# Fitting an antibody to a YokU family protein

Let's begin with a cysteine. It sits in a loop of our target, a YokU family protein from Bacillaceae, amid a site rich in lysines. Our binder is an antibody Fv, numbered sequentially along its heavy and light chains.

The target: MECLWCEEEGAETFLNTVYWELPDGSRSIELKNVPSVKCRACGVDYQEEDIIEKIETQLLLVETKQLPSSVNYEDFIKMPRCLKKNYLK

The starting design: VH: EVQLQQSGPELVKPGASVKISCKASGYDFTIFAMNWMKQSPEKSLEWIGEIIPLIDKTTDNQKFKAKATLTVDKSSSTAYMQLKSLTSEDSAVYYCARSGFNYWGQGTSVTVSS VL: DIVLTQSPASLAVSLGQRATISCRASESLIEDDVDQLQWYQQKPGQPPKVLIYAADMLGSGVPARFSGSGSGTDFSLNIHPVEEDDIAMYFCQQSADDVLTFGGGTKLEIK

Structure prediction before any mutation:
Amino acid sequence: MECLWCEEEGAETFLNTVYWELPDGSRSIELKNVPSVKCRACGVDYQEEDIIEKIETQLLLVETKQLPSSVNYEDFIKMPRCLKKNYLK
Amino acid sequence: EVQLQQSGPELVKPGASVKISCKASGYDFTIFAMNWMKQSPEKSLEWIGEIIPLIDKTTDNQKFKAKATLTVDKSSSTAYMQLKSLTSEDSAVYYCARSGFNYWGQGTSVTVSS
Amino acid sequence: DIVLTQSPASLAVSLGQRATISCRASESLIEDDVDQLQWYQQKPGQPPKVLIYAADMLGSGVPARFSGSGSGTDFSLNIHPVEEDDIAMYFCQQSADDVLTFGGGTKLEIK
């Protein structure tokens, strides 16, 4: 696939561990096994826009005080929400 | 520990109104939506609506829009549901539940009789 | 509104056997790649208790003999092995729409 940064072919999907700042800026959590992209040409790694939106939307809708410091991405996106998504509009 | 404590049973006449309370403790009342459900003897659970205490915003099931009014008192961490113009069809057990539905009040029985 | 159809309306199962309860939705319950379907147990005189959320995630403190499966519009609750404590009503519920709806319920009995 084409790299978002350098536009060369050779970017590949992989699962990455990333650190994500909470919306209130209070702390970061470790998200494990996040769908990510790595480019062998320029060496960057990143999350595609749809993955970023899913993480940030979920963080706005769950009780962040109950989040562990480290959580698996798939468990994180299934966490019960305290507000519906339409509240964000 | 999270608790939702509802007001006691109501025996009322047709045409009256009743206001059911749901007092929350053990969590930040303002950031969780509070949901209300009706359970009549012959029917499944019906969702009446929810209220977000922080912004005092409701989302209502249109079926109950004319029947039920949801409010909150943030200072006492208490949610309220007022039912008006009661008929025998309103006889049911009413529940409050915090969004996520892992915590429910004990239920409030409302009996409408002549 | 999203209609949830449960089947059967009641079932009787021998102790130690498997009980399977079906829930079918009138439209897909997937929101942001998550099936927004819950299962509840309700015993007489008590509020419902969540067993399963997000179609297949076990609720806190819920025994592992309860499991959920399915995706999109077709879902199942499985209880194996069935124990006497499992005599109850069971409901599915969706949170994919602004208006939340419940299934009609399934009564589980021990034969």
């Amino acid at each position: 696939m084409e790299c978002l940064w350098c536009e060369e072919e050779g970017a590949e999907t992989f699962l990455n561990t990333v650190y994500w700042e909470l919306p209130d800026g209070s702390r970061s959590i470790e998200l494990k096994n996040v769908p990510s992209v790595k480019c062998r040409a320029c060496g960057v790694d990143y999350q595609e826009e749809d993955i970023i939106e899913k993480i940030e939307t979920q963080l706005l809708l769950v009780e962040t005080k109950q989040l562990p410091s480290s959580v698996n991405y798939e468990d994180f996106i299934k966490m019960p929400r305290c507000l519906k998504k339409n509240y964000l509009k | 520990e999270v608790q939702l404590q509802q007001s006691g049973p109501e025996l009322v006449k047709p045409g009256a109104s009743v206001k059911i309370s749901c007092k929350a403790s053990g969590y930040d009342f303002t950031i969780f939506a509070m949901n209300w459900m009706k359970q009549s003897p012959e029917k499944s659970l019906e969702w009446i609506g929810e209220i977000i205490p922080l912004i005092d915003k409701t989302t209502d099931n249109q079926k109950f829009k004319a029947k039920a009014t949801l409010t909150v008192d943030k200072s006492s961490s208490t949610a309220y549901m007022q039912l008006k113009s009661l008929t025998s069809e309103d006889s049911a057990v009413y529940y409050c539940a915090r969004s996520g539905f892992n915590y429910w009040g004990q239920g409030t029985s409302v009996t409408v009789s002549s | 509104d999203i209609v949830l159809t449960q089947s059967p309306a009641s079932l009787a199962v021998s102790l130690g056997q498997r009980a399977t309860i079906s829930c079918r939705a009138s439209e897909s319950l997937i929101e942001d790649d998550v099936d927004q379907l819950q299962w509840y147990q309700q015993k007489p005189g008590q509020p419902p208790k969540v067993l399963i959320y997000a179609a297949d995630m076990l609720g806190s403190g819920v025994p592992a003999r309860f499991s959920g499966s399915g995706s999109g519009t077709d879902f199942s609750l499985n209880i194996h092995p069935v124990e006497e404590d499992d005599i109850a009503m069971y409901f599915c519920q969706q949170s994919a729409d602004d208006v939340l709806t419940f299934g009609g319920g399934t009564k589980l009995e021990i034969k």

Every structure and change in binding here is computed by a model that assesses predicted interfaces, and none is measured.

That cysteine, target Cys82, forms hydrogen bonds through its backbone with heavy Ala33 and Ser99. Nearby, acidic binder residues pair with target Lys54, Lys78, Arg81, Lys84 and Lys85. Each variant is made from the running best and compared with it.

## Heavy p.Ser99Leu + light p.Val34Asp + light p.Asp56Trp + light p.Met57Asp

Heavy Ser99 bonds to target Cys82. Light Val34, Asp56 and Met57 surround target Lys78, with the valine also touching Ile77.

The calculation strongly disfavors this variant, and we keep the starting design. No reliable pose emerges. Lost packing and polar pairing may contribute, but we cannot single out one substitution.

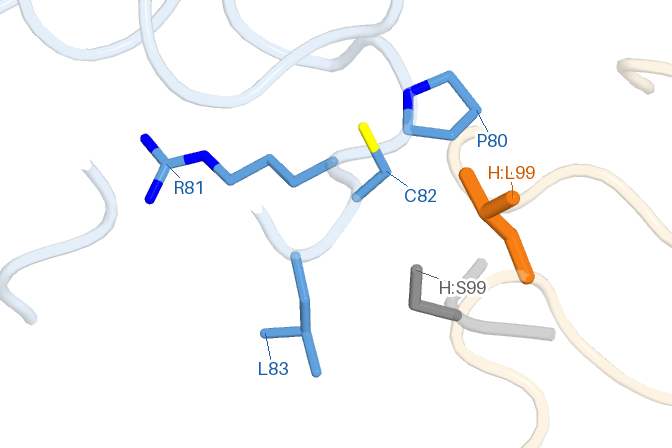
Heavy p.Ser99Leu, with the old side chain gray, the new one orange, and target Pro80, Arg81, Cys82 and Leu83 blue. Dashes in these pictures mark polar contacts in a single prediction; the text counts only contacts that most of the models share.

## Light p.Glu31Arg

Here we reverse the charge of light Glu31, which has no steady target contact.

The calculation is indifferent, so the substitution is dropped. Arginine finds no steady partner either, and contacts gained elsewhere, including a salt bridge from heavy Arg98 to target Glu63, bring no clear advantage.

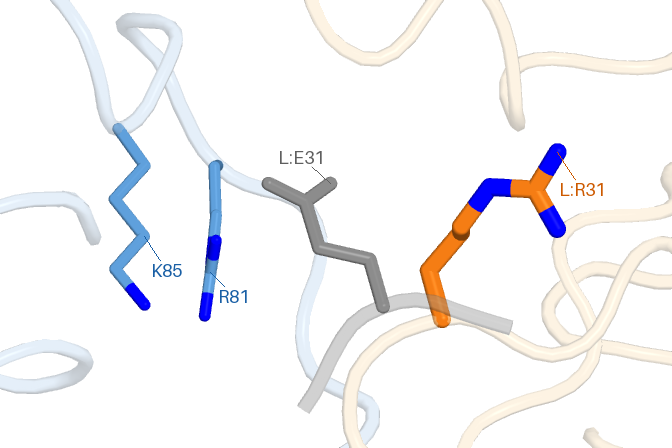
Light p.Glu31Arg with target Arg81 and Lys85.

## Light p.Leu100Tyr

Light Leu100, which only grazes target Lys84, becomes tyrosine.

This variant is favored by the calculation and becomes the running best. Tyrosine packs against that lysine, probably because its longer, flatter side chain can meet the lysine's hydrocarbon stem.

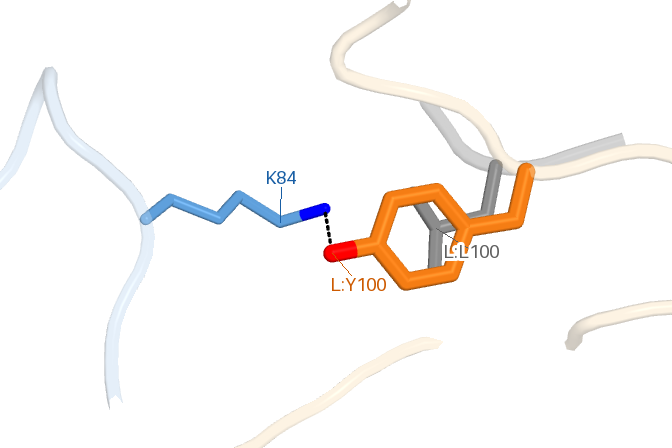
Light p.Leu100Tyr with target Lys84.

## Light p.Asp32Glu

Light Asp32 forms salt bridges with target Arg81 and Lys85. Glutamate extends the same charge by one carbon.

The calculation favors neither, and aspartate stays. Glutamate keeps both bridges and adds packing against target Lys85, suggesting that either acid reaches well enough.

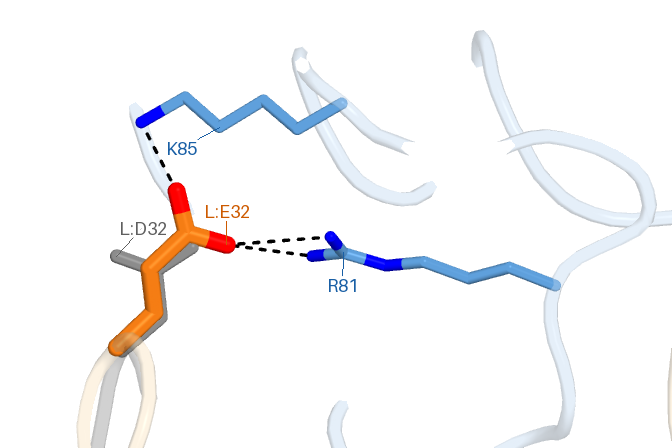
Light p.Asp32Glu with target Arg81 and Lys85.

## Heavy p.Thr59Asn

Heavy Thr59 hydrogen-bonds to target Tyr87, and asparagine is another small polar residue.

The variant is neither favored nor disfavored, so we keep threonine. Asparagine preserves the bond and adds packing on the tyrosine, which apparently counts for little.

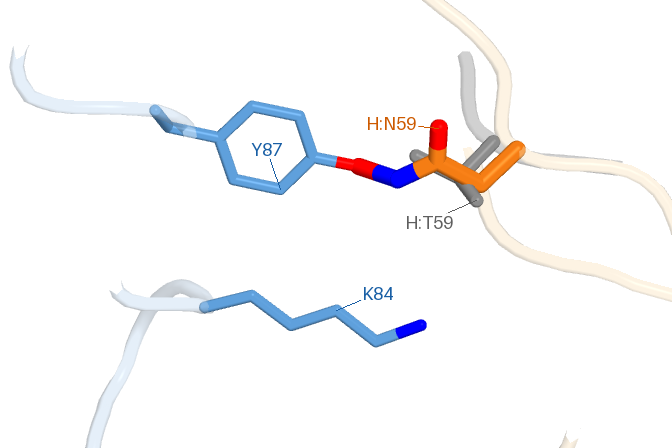
Heavy p.Thr59Asn with target Lys84 and Tyr87.

## Heavy p.Gly100Val

Heavy Gly100 brushes target Pro80 and Arg81. Valine gives it a branched side chain.

The calculation shows no preference, and glycine stays. Valine makes the same faint contacts, while heavy Ser99 loses its bond to target Cys82, a hint that this bond is dispensable.

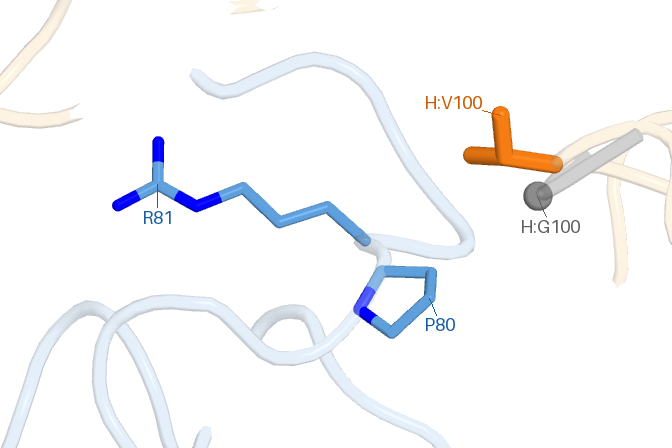
Heavy p.Gly100Val with target Pro80 and Arg81.

## Heavy p.Ile52Leu + heavy p.Ser99Gly + heavy p.Gly100Pro + light p.Asp32Thr

Heavy Ile52 rests against target Leu83 and Tyr87. Heavy Ser99 and Gly100 face the cysteine's loop, and light Asp32 holds its salt bridges.

Together, these substitutions come out level in the calculation and are set aside. Leucine keeps isoleucine's partners, proline packs against target Pro80 and Cys82, and threonine meets target Lys54. Hydrogen bonds to the cysteine and several salt bridges disappear, while heavy Arg98 and light Glu31 form new bridges. The gains and losses may cancel.

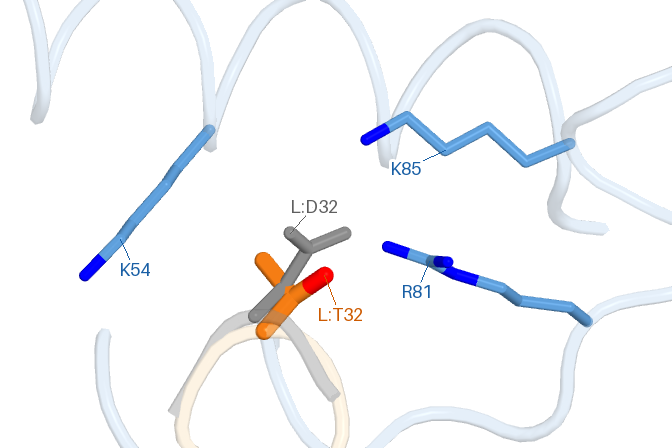
Light p.Asp32Thr with target Lys54, Arg81 and Lys85.

## Light p.Asp32Val + light p.Val34Lys + light p.Met57Glu + light p.Asp98Arg

Light Asp32 pairs with target Arg81 and Lys85, light Val34 and Met57 flank target Lys78, and light Asp98 has a backbone hydrogen bond with target Lys84.

This combination is heavily disfavored by the calculation and discarded. Without a trustworthy pose, we can only suspect that a more positive light chain suits this basic surface poorly.

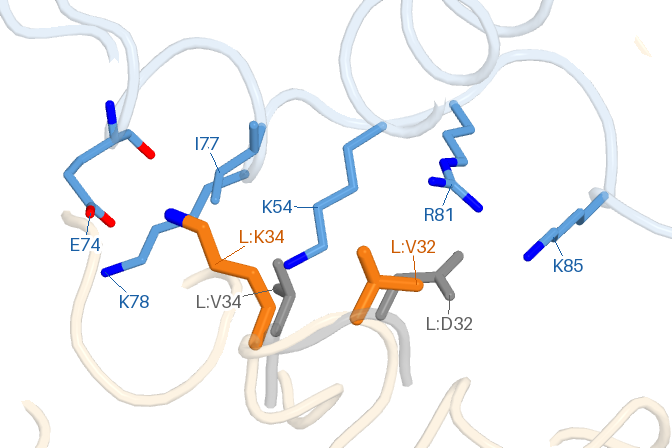
Light p.Val34Lys + light p.Asp32Val, laid onto the earlier design's pose, with target Lys54, Ile77, Lys78, Arg81 and Lys85.

## Heavy p.Thr59Ala

Now heavy Thr59, hydrogen-bonded to target Tyr87, loses its hydroxyl.

The calculation treats the two designs alike, and the running best stands. Alanine only skims target Lys84 and Tyr87, so threonine's bond seems to contribute little.

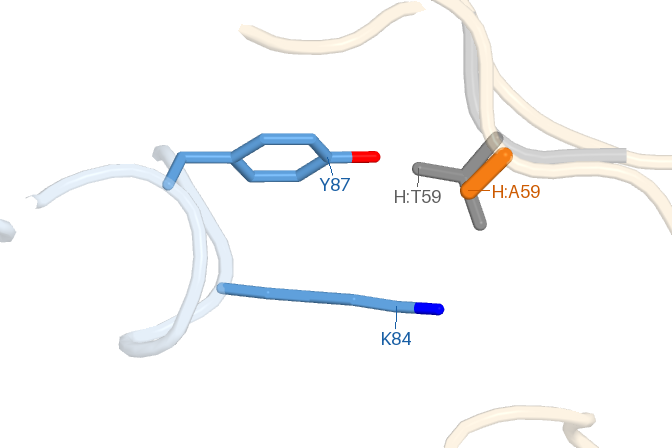
Heavy p.Thr59Ala with target Lys84 and Tyr87.

## Heavy p.Thr58Arg + heavy p.Thr59Leu + light p.Asp32Glu + light p.Tyr53Pro

Heavy Thr58 grazes target Tyr87, and heavy Thr59 bonds to it. Light Asp32 has its salt bridges, while light Tyr53, in the framework, lies against target Pro80.

The calculation disfavors this variant by a wide margin, and we leave it behind. There is no dependable pose to inspect. Proline is a plausible suspect, since it removes an aromatic ring and can distort a strand, but no variant isolates it.

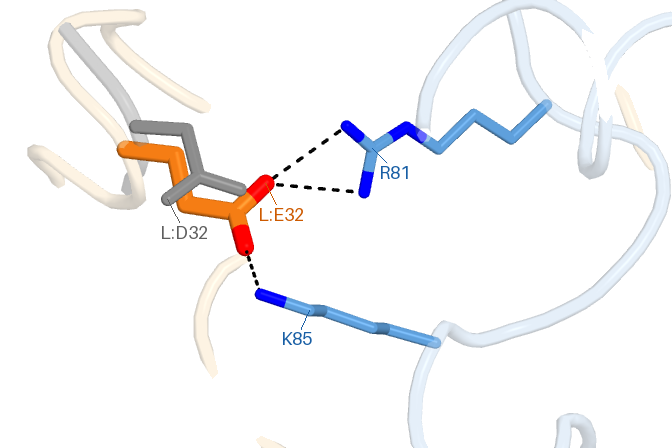
Light p.Asp32Glu with target Arg81 and Lys85.

## Heavy p.Thr58Arg

Take the arginine alone, replacing heavy Thr58 at the fringe of target Tyr87.

It is neither favored nor disfavored, and threonine remains. Arginine hardly reaches the tyrosine either. The previous loss therefore probably comes from the leucine, the proline or the combination.

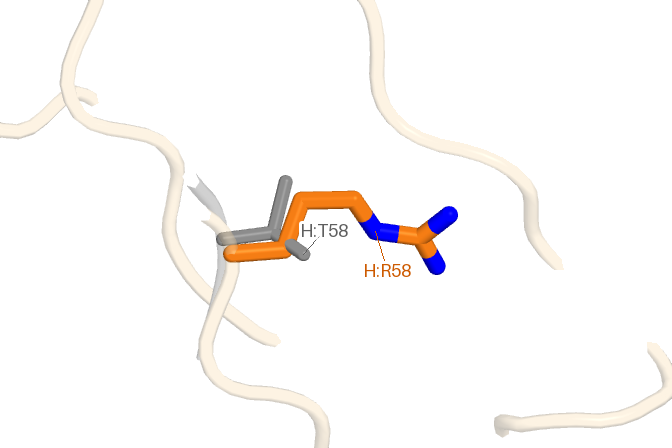
Heavy p.Thr58Arg, with no target residue near enough to draw.

## Heavy p.Ile52Val

Heavy Ile52 packs against target Leu83 and Tyr87, and valine is one carbon smaller.

The calculation favors valine, giving us a new running best that also carries light Tyr100. The partners are unchanged, so the contacts do not explain the gain. A smaller side chain may simply fit more easily.

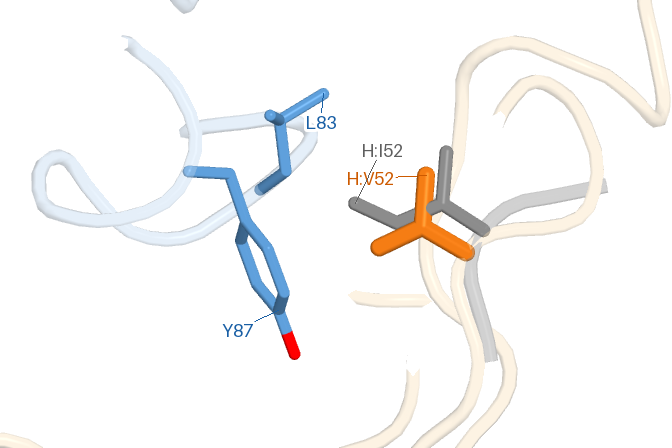
Heavy p.Ile52Val with target Leu83 and Tyr87.

## Heavy p.Gly100Ser + light p.Asp32Glu + light p.Ser95Tyr + light p.Val99Thr

Heavy Gly100 brushes target Pro80 and Arg81, and light Asp32 bridges to target Arg81 and Lys85. Light Ser95 and Val99 lack steady target contacts.

Favored by the calculation, all four substitutions enter the running best. Serine packs against target Pro80, and glutamate keeps both bridges. Around target Lys84, light Tyr95 makes faint contact, while light Thr99 and Asp97 gain backbone hydrogen bonds. The heavy chain gives up packing on that lysine and its Ser99 bond to target Cys82.

The new bonds may explain the gain, particularly as glutamate alone makes no clear difference, but the credit belongs to the set.

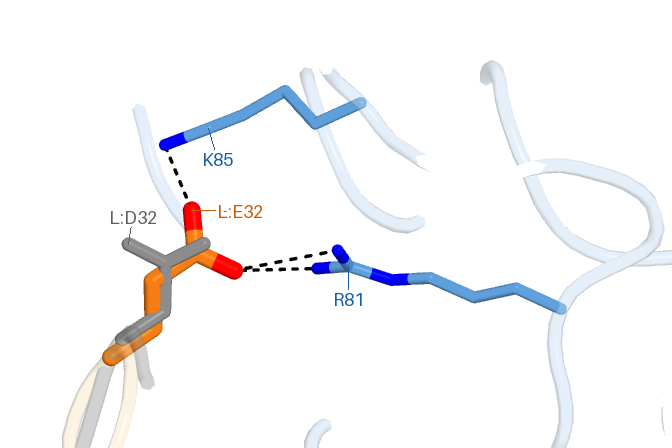
Light p.Asp32Glu with target Arg81 and Lys85.

## Light p.Val34Trp

Light Val34 sits against target Ile77 and Lys78. Tryptophan is far bulkier.

The calculation leans neither way, so valine stays. Tryptophan packs only on the lysine, and salt bridges to target Lys78 and Lys85 disappear. A new bond from heavy Ser100 to the backbone of target Arg81 may help compensate.

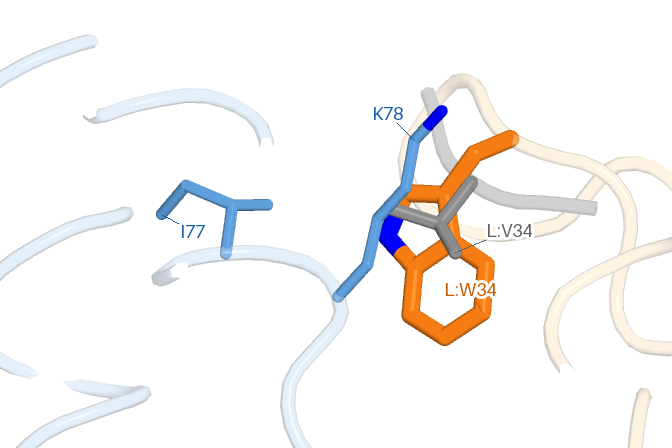
Light p.Val34Trp with target Ile77 and Lys78.

## Heavy p.Lys57Trp

Heavy Lys57, lying against target Tyr87, becomes aromatic.

This substitution is disfavored by the calculation, and we keep lysine. Tryptophan still touches the tyrosine, but heavy Ile55 no longer does, suggesting that the large ring crowds out its neighbor.

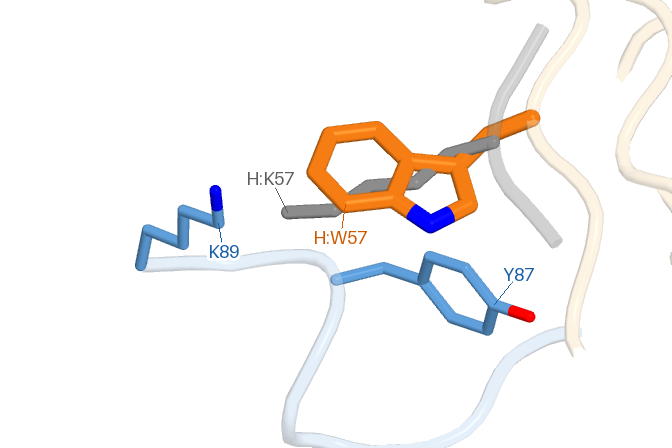
Heavy p.Lys57Trp with target Tyr87 and Lys89.

## The final design and its interface

The overall best carries heavy p.Ile52Val + p.Gly100Ser and light p.Asp32Glu + p.Ser95Tyr + p.Val99Thr + p.Leu100Tyr. The calculation strongly favors it over the start, and its interface is predicted with confidence.

Its sequence: VH: EVQLQQSGPELVKPGASVKISCKASGYDFTIFAMNWMKQSPEKSLEWIGEIVPLIDKTTDNQKFKAKATLTVDKSSSTAYMQLKSLTSEDSAVYYCARSSFNYWGQGTSVTVSS VL: DIVLTQSPASLAVSLGQRATISCRASESLIEEDVDQLQWYQQKPGQPPKVLIYAADMLGSGVPARFSGSGSGTDFSLNIHPVEEDDIAMYFCQQYADDTYTFGGGTKLEIK

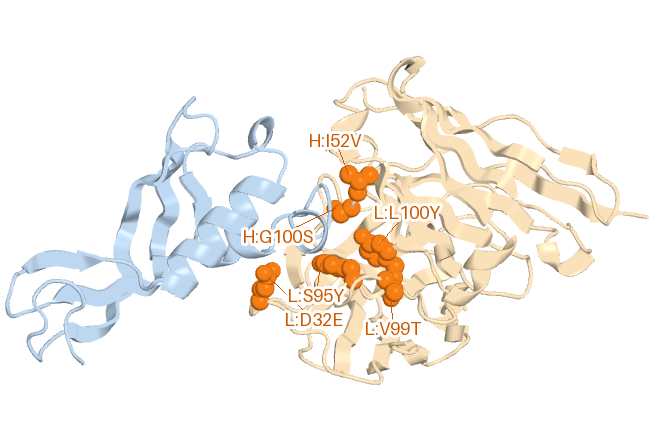
The whole final complex, with the target pale blue, the binder pale orange and side chains that differ from the start as orange spheres.

So what does this target want? The predictions favor an acidic light chain, with positions 32, 33 and 56 facing the target's positive charges, and either acid serving at 32. Around target Lys84, they favor tyrosine at light 100 and, as part of a set, backbone bonds involving light 97 and 99.

The favored design holds target Cys82 with heavy Phe32 and Ala33, and target Pro80 with heavy Ser100 and light Tyr53. It places a compact valine at heavy 52 against target Leu83 and Tyr87, and nonpolar side chains at light 34 and 57 along target Lys78. Heavy 58 and 59 tolerate the single substitutions tried.

The predictions argue against tryptophan at heavy 57. More tentatively, since the evidence comes from combinations, they discourage charges at light 34 and 57, arginine at light 98, and proline at light 53.